Researcher: The target is NADH dehydrogenase [ubiquinone] 1 alpha subcomplex subunit 2.

Target sequence: MASVARRFPQHLKELRIHLCQRSPASEGARDWVKTQYVDIKKANPRFPILIRECSGVQPKVYARYEFGQEASADMTGFTTKQVSETIQSLVAQQPK

Starting nanobody, numbered sequentially rather than by an antibody scheme: EVQLVESGGGVVQPGGSLRLSCAASGFTFDIYSMSWVRQAPGKGPEWVSSIISVSGAKLYADSVKGRFTISRDNSKNTLYLQMNSLRPEDTALYYCARDEFIEEDDVLTNTFAHSSQGTLVTVSS

Structure prediction before any mutation:
Amino acid sequence: MASVARRFPQHLKELRIHLCQRSPASEGARDWVKTQYVDIKKANPRFPILIRECSGVQPKVYARYEFGQEASADMTGFTTKQVSETIQSLVAQQPK
Amino acid sequence: EVQLVESGGGVVQPGGSLRLSCAASGFTFDIYSMSWVRQAPGKGPEWVSSIISVSGAKLYADSVKGRFTISRDNSKNTLYLQMNSLRPEDTALYYCARDEFIEEDDVLTNTFAHSSQGTLVTVSS
């Protein structure tokens, strides 16, 4: 798999990541934020990446593309590596 | 030679269900991520869902989330799409594709380089 620090495509407009600050189900998502977010933001300095921490939520990633298209993936119970693969795959989709 | 053959399309009433199957041959199925794509009459292709080979992660377009479920059986080299609560706007030619990722200027994209011919799903009263 290619590095998660790569540039995002122009048709991708926003990423949102929901996770629980404490639950085991979000451990991989929390670790992804801790270890990989900064490098990705440096590679994409104007790209909005919104991290939402809420008690009791299952970890999910949402992508918004141009023309209002959206997609998402559940990351419940994923390791950091699985979270990284999920985000990279979602980023690589071309909804239209 | 990569071959993908899908089945399970048909005519169904709104609110109904269908299950699509995609039989794969000519490649090592379990190491490739797979996708479903649909094309409504007079429209361009629309990505519907993907399943990642290593993690099993399931990705859904918002238009189908909660109604469609992607799955695979690596022992049978078969990809599935369970479609519930079907609506008239789901009417389309559905085809499966092997994900092919290319990288240009550090941007990774899925090209869907190998795809099936499709199975028609018609949702009408």
């Amino acid at each position: 798999m290619a590095s998660v620090a790569r540039r995002f495509p122009q048709h991708l407009k926003e990423l949102r990541i929901h996770l629980c600050q404490r639950s085991p189900a979000s451990e991989g998502a929390r670790d992804w934020v801790k270890t990989q977010y900064v490098d990705i933001k440096k590679a994409n300095p104007r790209f909005p990446i919104l991290i939402r921490e809420c008690s009791g939520v299952q970890p999910k990633v949402y992508a918004r593309y141009e023309f209002g298209q959206e997609a998402s993936a559940d990351m419940t119970g994923f390791t950091t590596k699985q979270v990284s693969e999920t985000i990279q795959s979602l980023v690589a989709q071309q909804p239209k | 030679e990569v071959q993908l053959v899908e089945s399970g399309g048909g005519v169904v009433q709104p609110g109904g269900s269908l299950r699509l199957s995609c039989a794969a041959s000519g490649f090592t199925f379990d190491i490739y991520s797979m996708s479903w794509v649909r094309q409504a009459p007079g429209k361009g292709p629309e990505w519907v869902s993907s399943i990642i080979s290593v993690s099993g992660a399931k990705l859904y377009a918002d238009s189908v989330k909660g109604r469609f479920t992607i799955s695979r059986d690596n022992s049978k080299n078969t990809l599935y799409l369970q479609m519930n609560s079907l609506r008239p706007e789901d009417t389309a030619l559905y085809y499966c594709a092997r994900d092919e990722f290319i990288e240009e200027d550090d941007v990774l994209t899925n090209t869907f380089a190998h795809s099936s011919q499709g199975t028609l799903v018609t949702v009408s009263s």

Modeller: Every structure and outcome here is a computed prediction, not a laboratory measurement.

Researcher: The first step is S50K+F101Y. The binder's S50 grazes target Q93, and its F101 rests on target A92. What happens?

Modeller: The modelled interface improves greatly, making this the incumbent, the design that later replacements build on. K50 hydrogen-bonds to target S89 and Q93, Y101 stays on A92, and binder W47 gains a backbone bond with target P95. Lysine probably reaches polar groups that serine cannot, though the two replacements share the credit.

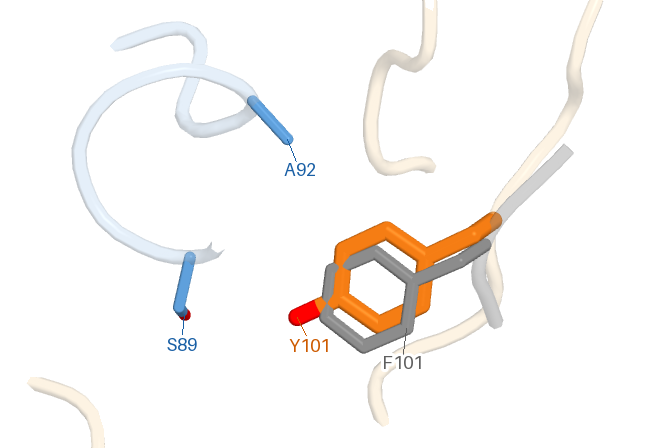
F101Y beside target S89 and A92, with the old side chain gray, the new one orange and target residues blue. Only one of the repeated predictions is pictured each time, with dashes for its possible hydrogen bonds; only those that persist from model to model count as bonds in the text.

Researcher: What about I52L+F112R? I52 lies against the target helix at E85 and S89, while F112 brushes target Q93.

Modeller: Predicted binding is far weaker, so the incumbent stays. No reliable pose emerges. One possibility is that R112 brings a positive charge too close to the binder's K50, which already engages Q93.

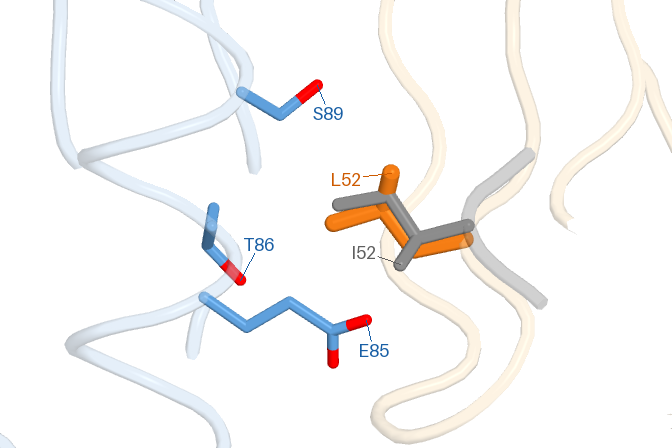
I52L with target E85, T86 and S89.

Researcher: Next is K50N+V107D+T109S+N110Q. On the target, K50 bonds to S89 and Q93, V107 contacts R7 and P9, T109 skims P9, H11 and A92, and N110 bonds to A92, Q93 and Q94.

Modeller: It underperforms badly in silico and is dropped. The binding mode is uncertain, but asparagine may be too short at 50, and aspartate may be too polar to sit against proline.

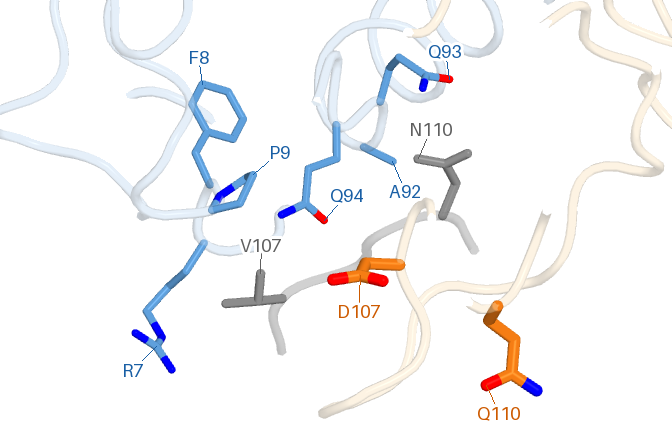
N110Q and V107D, overlaid on the earlier pose, with target R7, P9, A92 and Q93.

Researcher: And I31D+I52L+N110V+A113P? I31 and A113 have no steady target contact, I52 meets target E85 and S89, and N110 bonds along target A92 to Q94.

Modeller: Predicted binding is stronger, and all four enter the incumbent. L52 keeps the same partners. V110 retains the backbone bond to A92 and trades the other hydrogen bonds for packing on that alanine. K50 now also rests on target Q93, while L108 leaves target R6. A compact nonpolar group may suit A92, but no replacement is isolated.

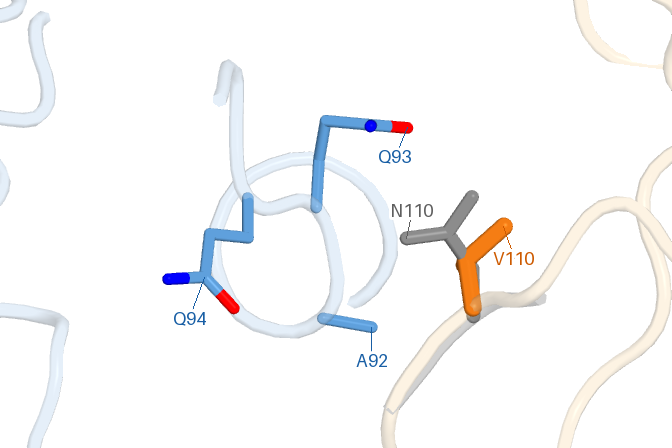
N110V beside target A92, Q93 and Q94.

Researcher: How does L108R+T109P fare? L108 leans on target Q88 and A92, and T109 lightly touches target P9, H11 and A92.

Modeller: The modelled interface deteriorates sharply, and neither is kept. With no dependable pose, I can only suggest that arginine is unwelcome near target R6 and R7, or that proline distorts the binder's loop.

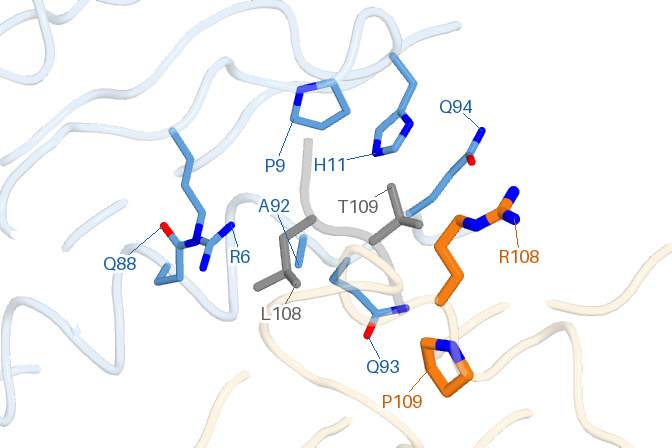
L108R+T109P, overlaid on the earlier pose, with target R6, P9, Q88 and A92.

Researcher: Consider K50S+K58T. K50 bonds to target S89 and Q93, and K58 skirts the target strand from S72 to D74.

Modeller: Predicted binding is much weaker, and the incumbent stands. T58 remains peripheral, but S50 only grazes Q93. Despite new packing elsewhere, binder E46 leaves target K96 and W47 loses its backbone bond to target P95. Removing Q93's hydrogen-bond partner without a substitute is a plausible cause.

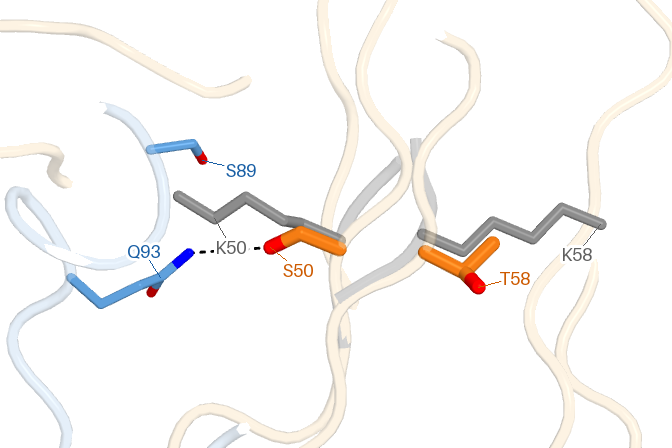
K50S+K58T with target S89 and Q93.

Researcher: What of D106S+V107Y? D106 pairs backbone to backbone with target R7, and V107 sits against target R7 and P9.

Modeller: This pair heavily underperforms in silico and is discarded. Its placement is unresolved. Tyrosine may be too bulky, and serine removes a negative charge beside the target's arginines.

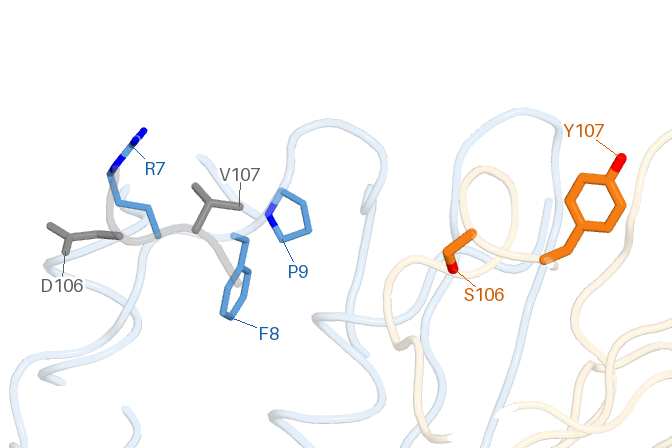
D106S+V107Y, overlaid on the earlier pose, with target R7, F8 and P9.

Researcher: Now S55Y+E103W+D106Y+F112S. On the target, S55 touches Q82 and bonds to E85, E103 forms a salt bridge with R6, D106 pairs with R7, and F112 brushes Q93.

Modeller: The incumbent remains, as predicted binding is far weaker. There is no trustworthy pose to inspect. Exchanging acids for aromatic rings probably sacrifices attraction to the basic patch, although the other replacements could matter too.

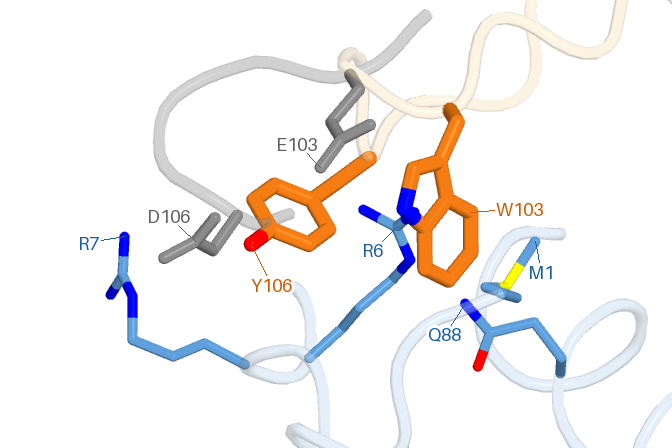
E103W and D106Y, overlaid on the earlier pose, with target M1, R6, R7 and Q88.

Researcher: And S35D+E103K+D106I+F112W? S35 and F112 scarcely reach target Q93, while E103 and D106 hold target R6 and R7.

Modeller: The modelled interface deteriorates severely, so nothing carries forward. K103 loses the salt bridge, and I106 rests on R7 without the backbone bond. D35 and W112 make only glancing contact, and binder E46 and W47 release target K96 and P95. Reversing the charge facing R6 likely contributes.

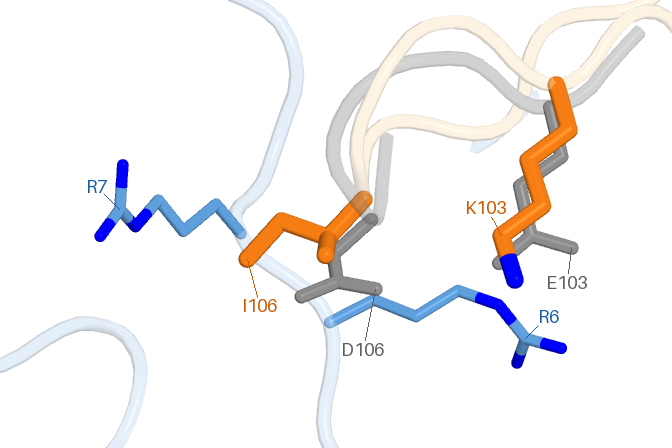
D106I and E103K with target R6 and R7.

Researcher: Take L52F+Y101W+V107A+V110Y. On the target, L52 contacts E85 and S89, Y101 bonds to S89, V107 meets R7 and P9, and both Y101 and V110 rest on A92.

Modeller: In silico it underperforms by a wide margin and is set aside. No convincing complex forms. Larger rings may crowd the target helix, while alanine may leave a gap at P9.

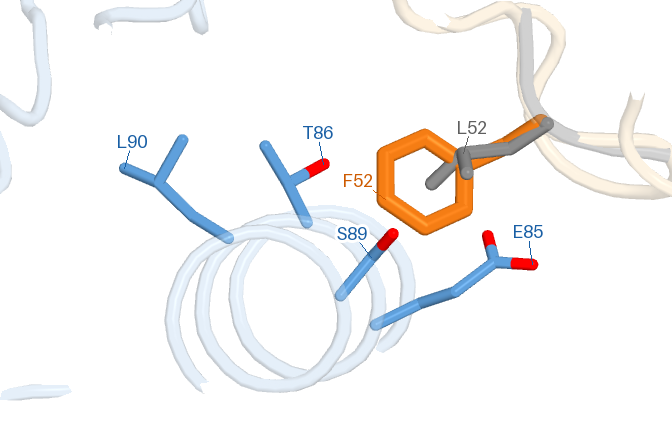
L52F, overlaid on the earlier pose, with target E85, T86, S89 and L90.

Researcher: What follows from K50S+V54M+T109I+V110P? On the target, K50 bonds to S89 and Q93, V54 grazes E85, T109 skims P9, H11 and A92, and V110 pairs with A92's backbone.

Modeller: Much weaker predicted binding, which leaves the incumbent in place. M54 gains packing and a backbone bond at E85, but I109 has no steady contact and S50 loses lysine's bonds. P110, lacking an amide hydrogen, touches A92 without bonding. Binder W47 and Y101 also lose their bonds to target P95 and S89. These losses probably outweigh the gains.

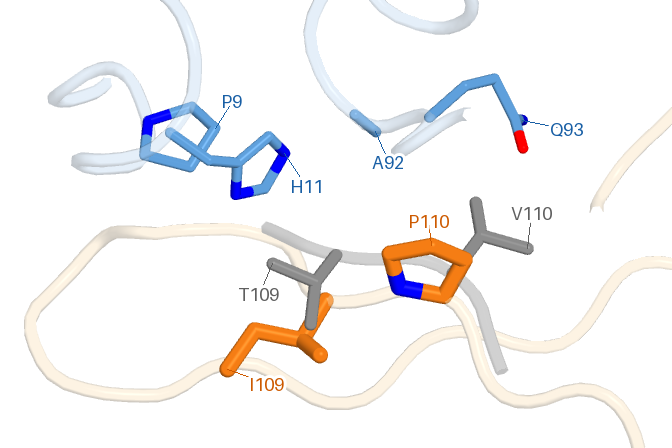
V110P and T109I with target P9, H11, A92 and Q93.

Researcher: How about S35T+D106Y? S35 lies at the edge of target Q93, and D106 has its backbone bond to target R7.

Modeller: The modelled interface deteriorates greatly, and both are rejected. The pose is too uncertain to read. A backbone bond needs no particular side chain, so aspartate may matter for its charge or the loop's shape, though S35T could also be responsible.

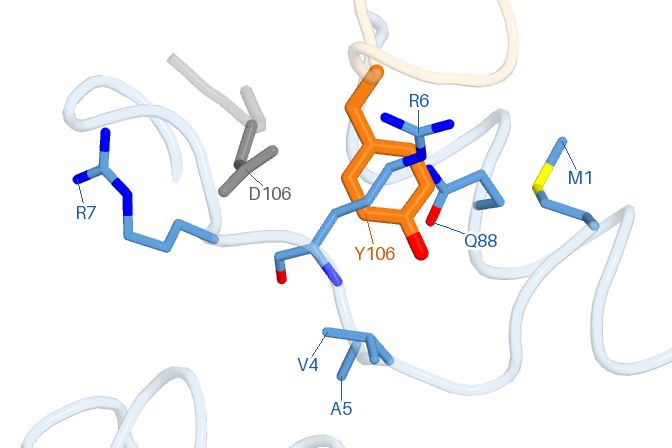
D106Y, overlaid on the earlier pose, with target V4, A5, R6 and R7.

Researcher: Then V54Y+T109W? V54 just reaches target E85, and T109 has slight contact with target P9, H11 and A92.

Modeller: Predicted binding is essentially unchanged, so the incumbent stays. Y54 lies against target K81, Q82 and E85, with a backbone bond to E85, and W109 covers P9 and H11. These marginal sites seem to have room for rings, but the contacts don't explain why the extra packing brings no gain.

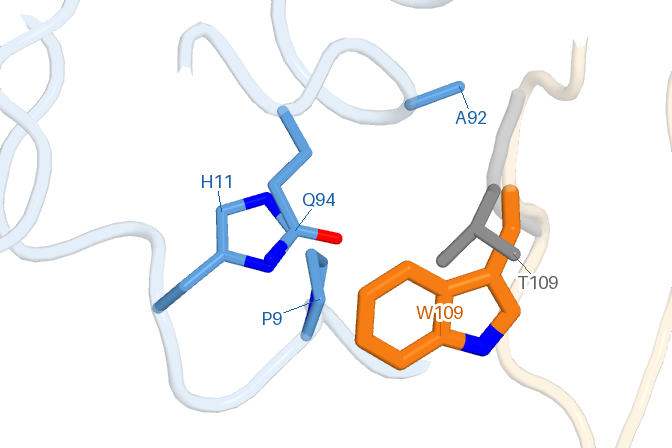
T109W with target P9, H11, A92 and Q94.

Researcher: What does S55N+K58Y do? S55 touches target Q82 and bonds to E85, and K58 skirts target S72 to D74.

Modeller: It strongly underperforms in silico and is dropped. N55 makes a backbone bond to Q82 but loses the E85 bonds, while Y58 merely brushes A73. Binder W47 loses target A71 and P95. Serine's small hydroxyl may fit this helix better, though either replacement could shift the binder.

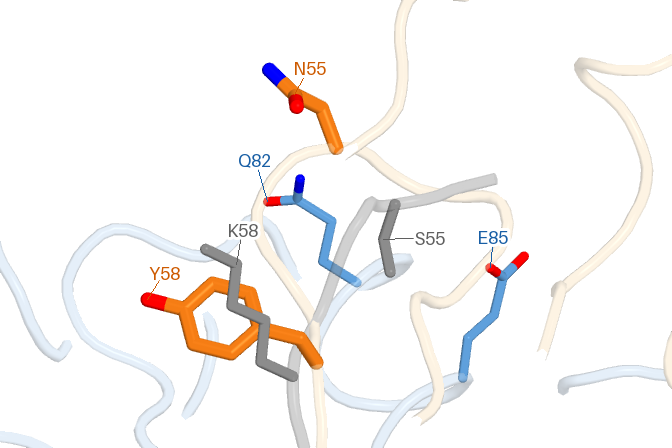
S55N+K58Y with target Q82 and E85.

Researcher: Next comes K50S+F112R. K50 bonds to target S89 and Q93, while F112 hardly touches Q93.

Modeller: The modelled interface improves, and this becomes the incumbent. S50 only grazes Q93, but binder R112 and W47 now hydrogen-bond to it, and Y101 adds packing on S89. Arginine appears to take over lysine's job. That would explain why K50S fares poorly without R112, and why F112R fares poorly alongside K50, though other replacements cloud those comparisons.

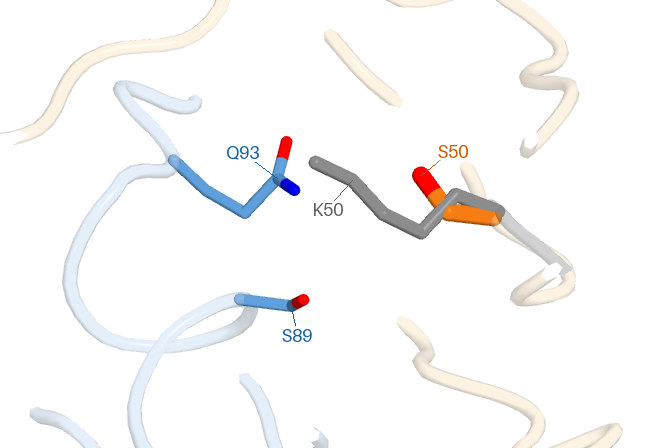
K50S with target S89 and Q93.

Researcher: And L52K+S55F+Y101I+D105T? On the target, L52 meets E85 and S89, S55 holds Q82 and E85, Y101 engages S89 and A92, and D105 has a backbone bond with R7.

Modeller: Predicted binding is far weaker, and the incumbent holds. No pose is credible, so the cause is unclear. Losing the hydroxyls at 55 and 101 while putting a charge at 52 may spoil the fit along the helix.

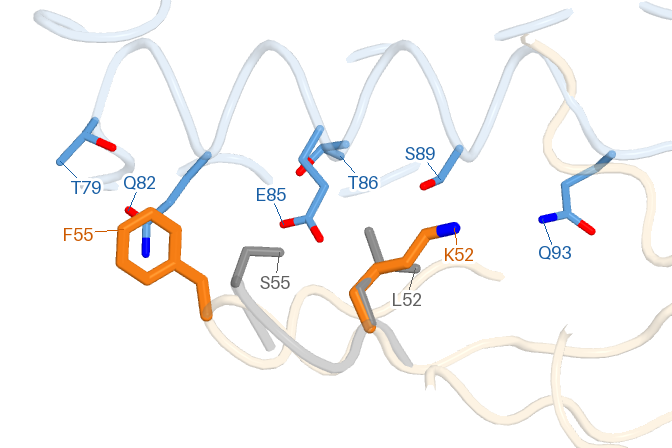
S55F and L52K, overlaid on the earlier pose, with target Q82, E85, T86 and S89.

Researcher: What about D106E+V107A? D106 pairs with target R7's backbone, and V107 nestles against target R7 and P9.

Modeller: The pair underperforms drastically in silico and is not kept. The complex has no settled geometry. Since glutamate preserves the charge, charge alone seems insufficient: aspartate's length, valine's bulk or both may matter.

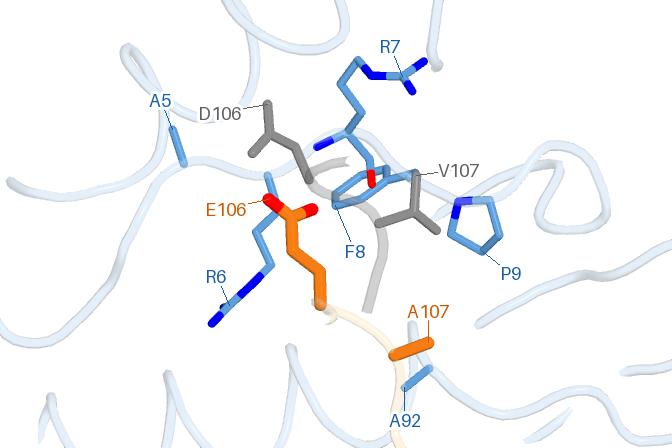
D106E+V107A, overlaid on the earlier pose, with target R6, R7, F8 and P9.

Researcher: How does S50H+D106Q compare? S50 grazes target Q93, and D106 bonds to target R7's backbone.

Modeller: The modelled interface deteriorates steeply, leaving the incumbent unchanged. The binder cannot be placed reliably. Histidine might crowd binder R112, and glutamine alters both charge and length at 106.

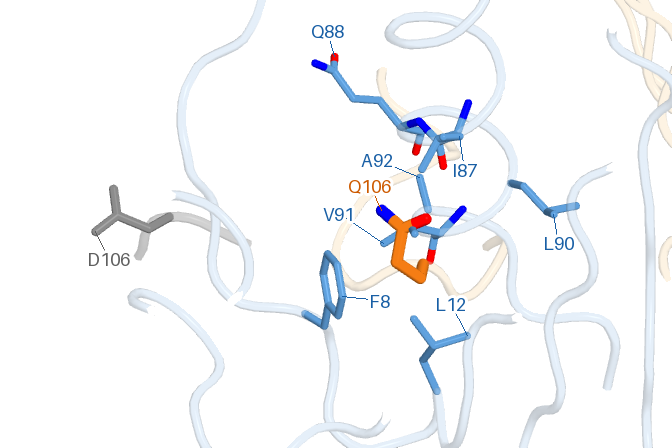
D106Q, overlaid on the earlier pose, with target F8, L12, Q88 and A92.

Researcher: Which design is best overall?

Modeller: The incumbent reached through K50S+F112R, whose predicted binding is far stronger than the start's and whose interface is confidently modelled. It carries I31D+I52L+F101Y+N110V+F112R+A113P, with serine restored at 50.

Its sequence: EVQLVESGGGVVQPGGSLRLSCAASGFTFDDYSMSWVRQAPGKGPEWVSSILSVSGAKLYADSVKGRFTISRDNSKNTLYLQMNSLRPEDTALYYCARDEYIEEDDVLTVTRPHSSQGTLVTVSS

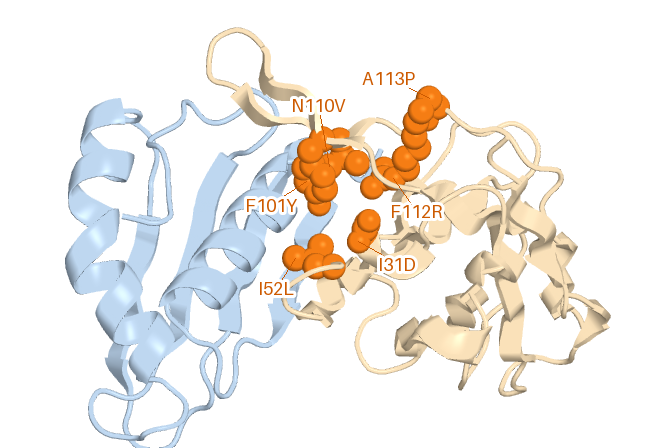
The whole final complex, target pale blue and binder pale orange, with side chains that differ from the start as orange spheres.

Researcher: What does this target want from a binder?

Modeller: The predictions favor one long, positively charged hydrogen-bond donor at target Q93, preferably binder R112 with a small serine at 50. Along the target helix from Q82 to A92, they favor an aliphatic residue at binder position 52, serine at 55, tyrosine at 101, and nonpolar L108 and V110. At target R6, R7 and P9, they favor the binder's acidic E103, D105 and D106, followed by V107.

The binder's W47 and L59 supply further packing, and its Y60 and D62 pair backbones with target S72 and E70, though none of these is varied. Binder positions 54 and 109 accept large rings without predicted benefit.

The predictions disfavor positive charges at both 50 and 112, or at neither, as well as proline at 109 or 110 and added bulk at the helix contacts 52, 55 and 110. Every step that replaces E103, D106 or V107 has far weaker predicted binding. Because the replacements always come in groups, each preference for a single position remains an inference.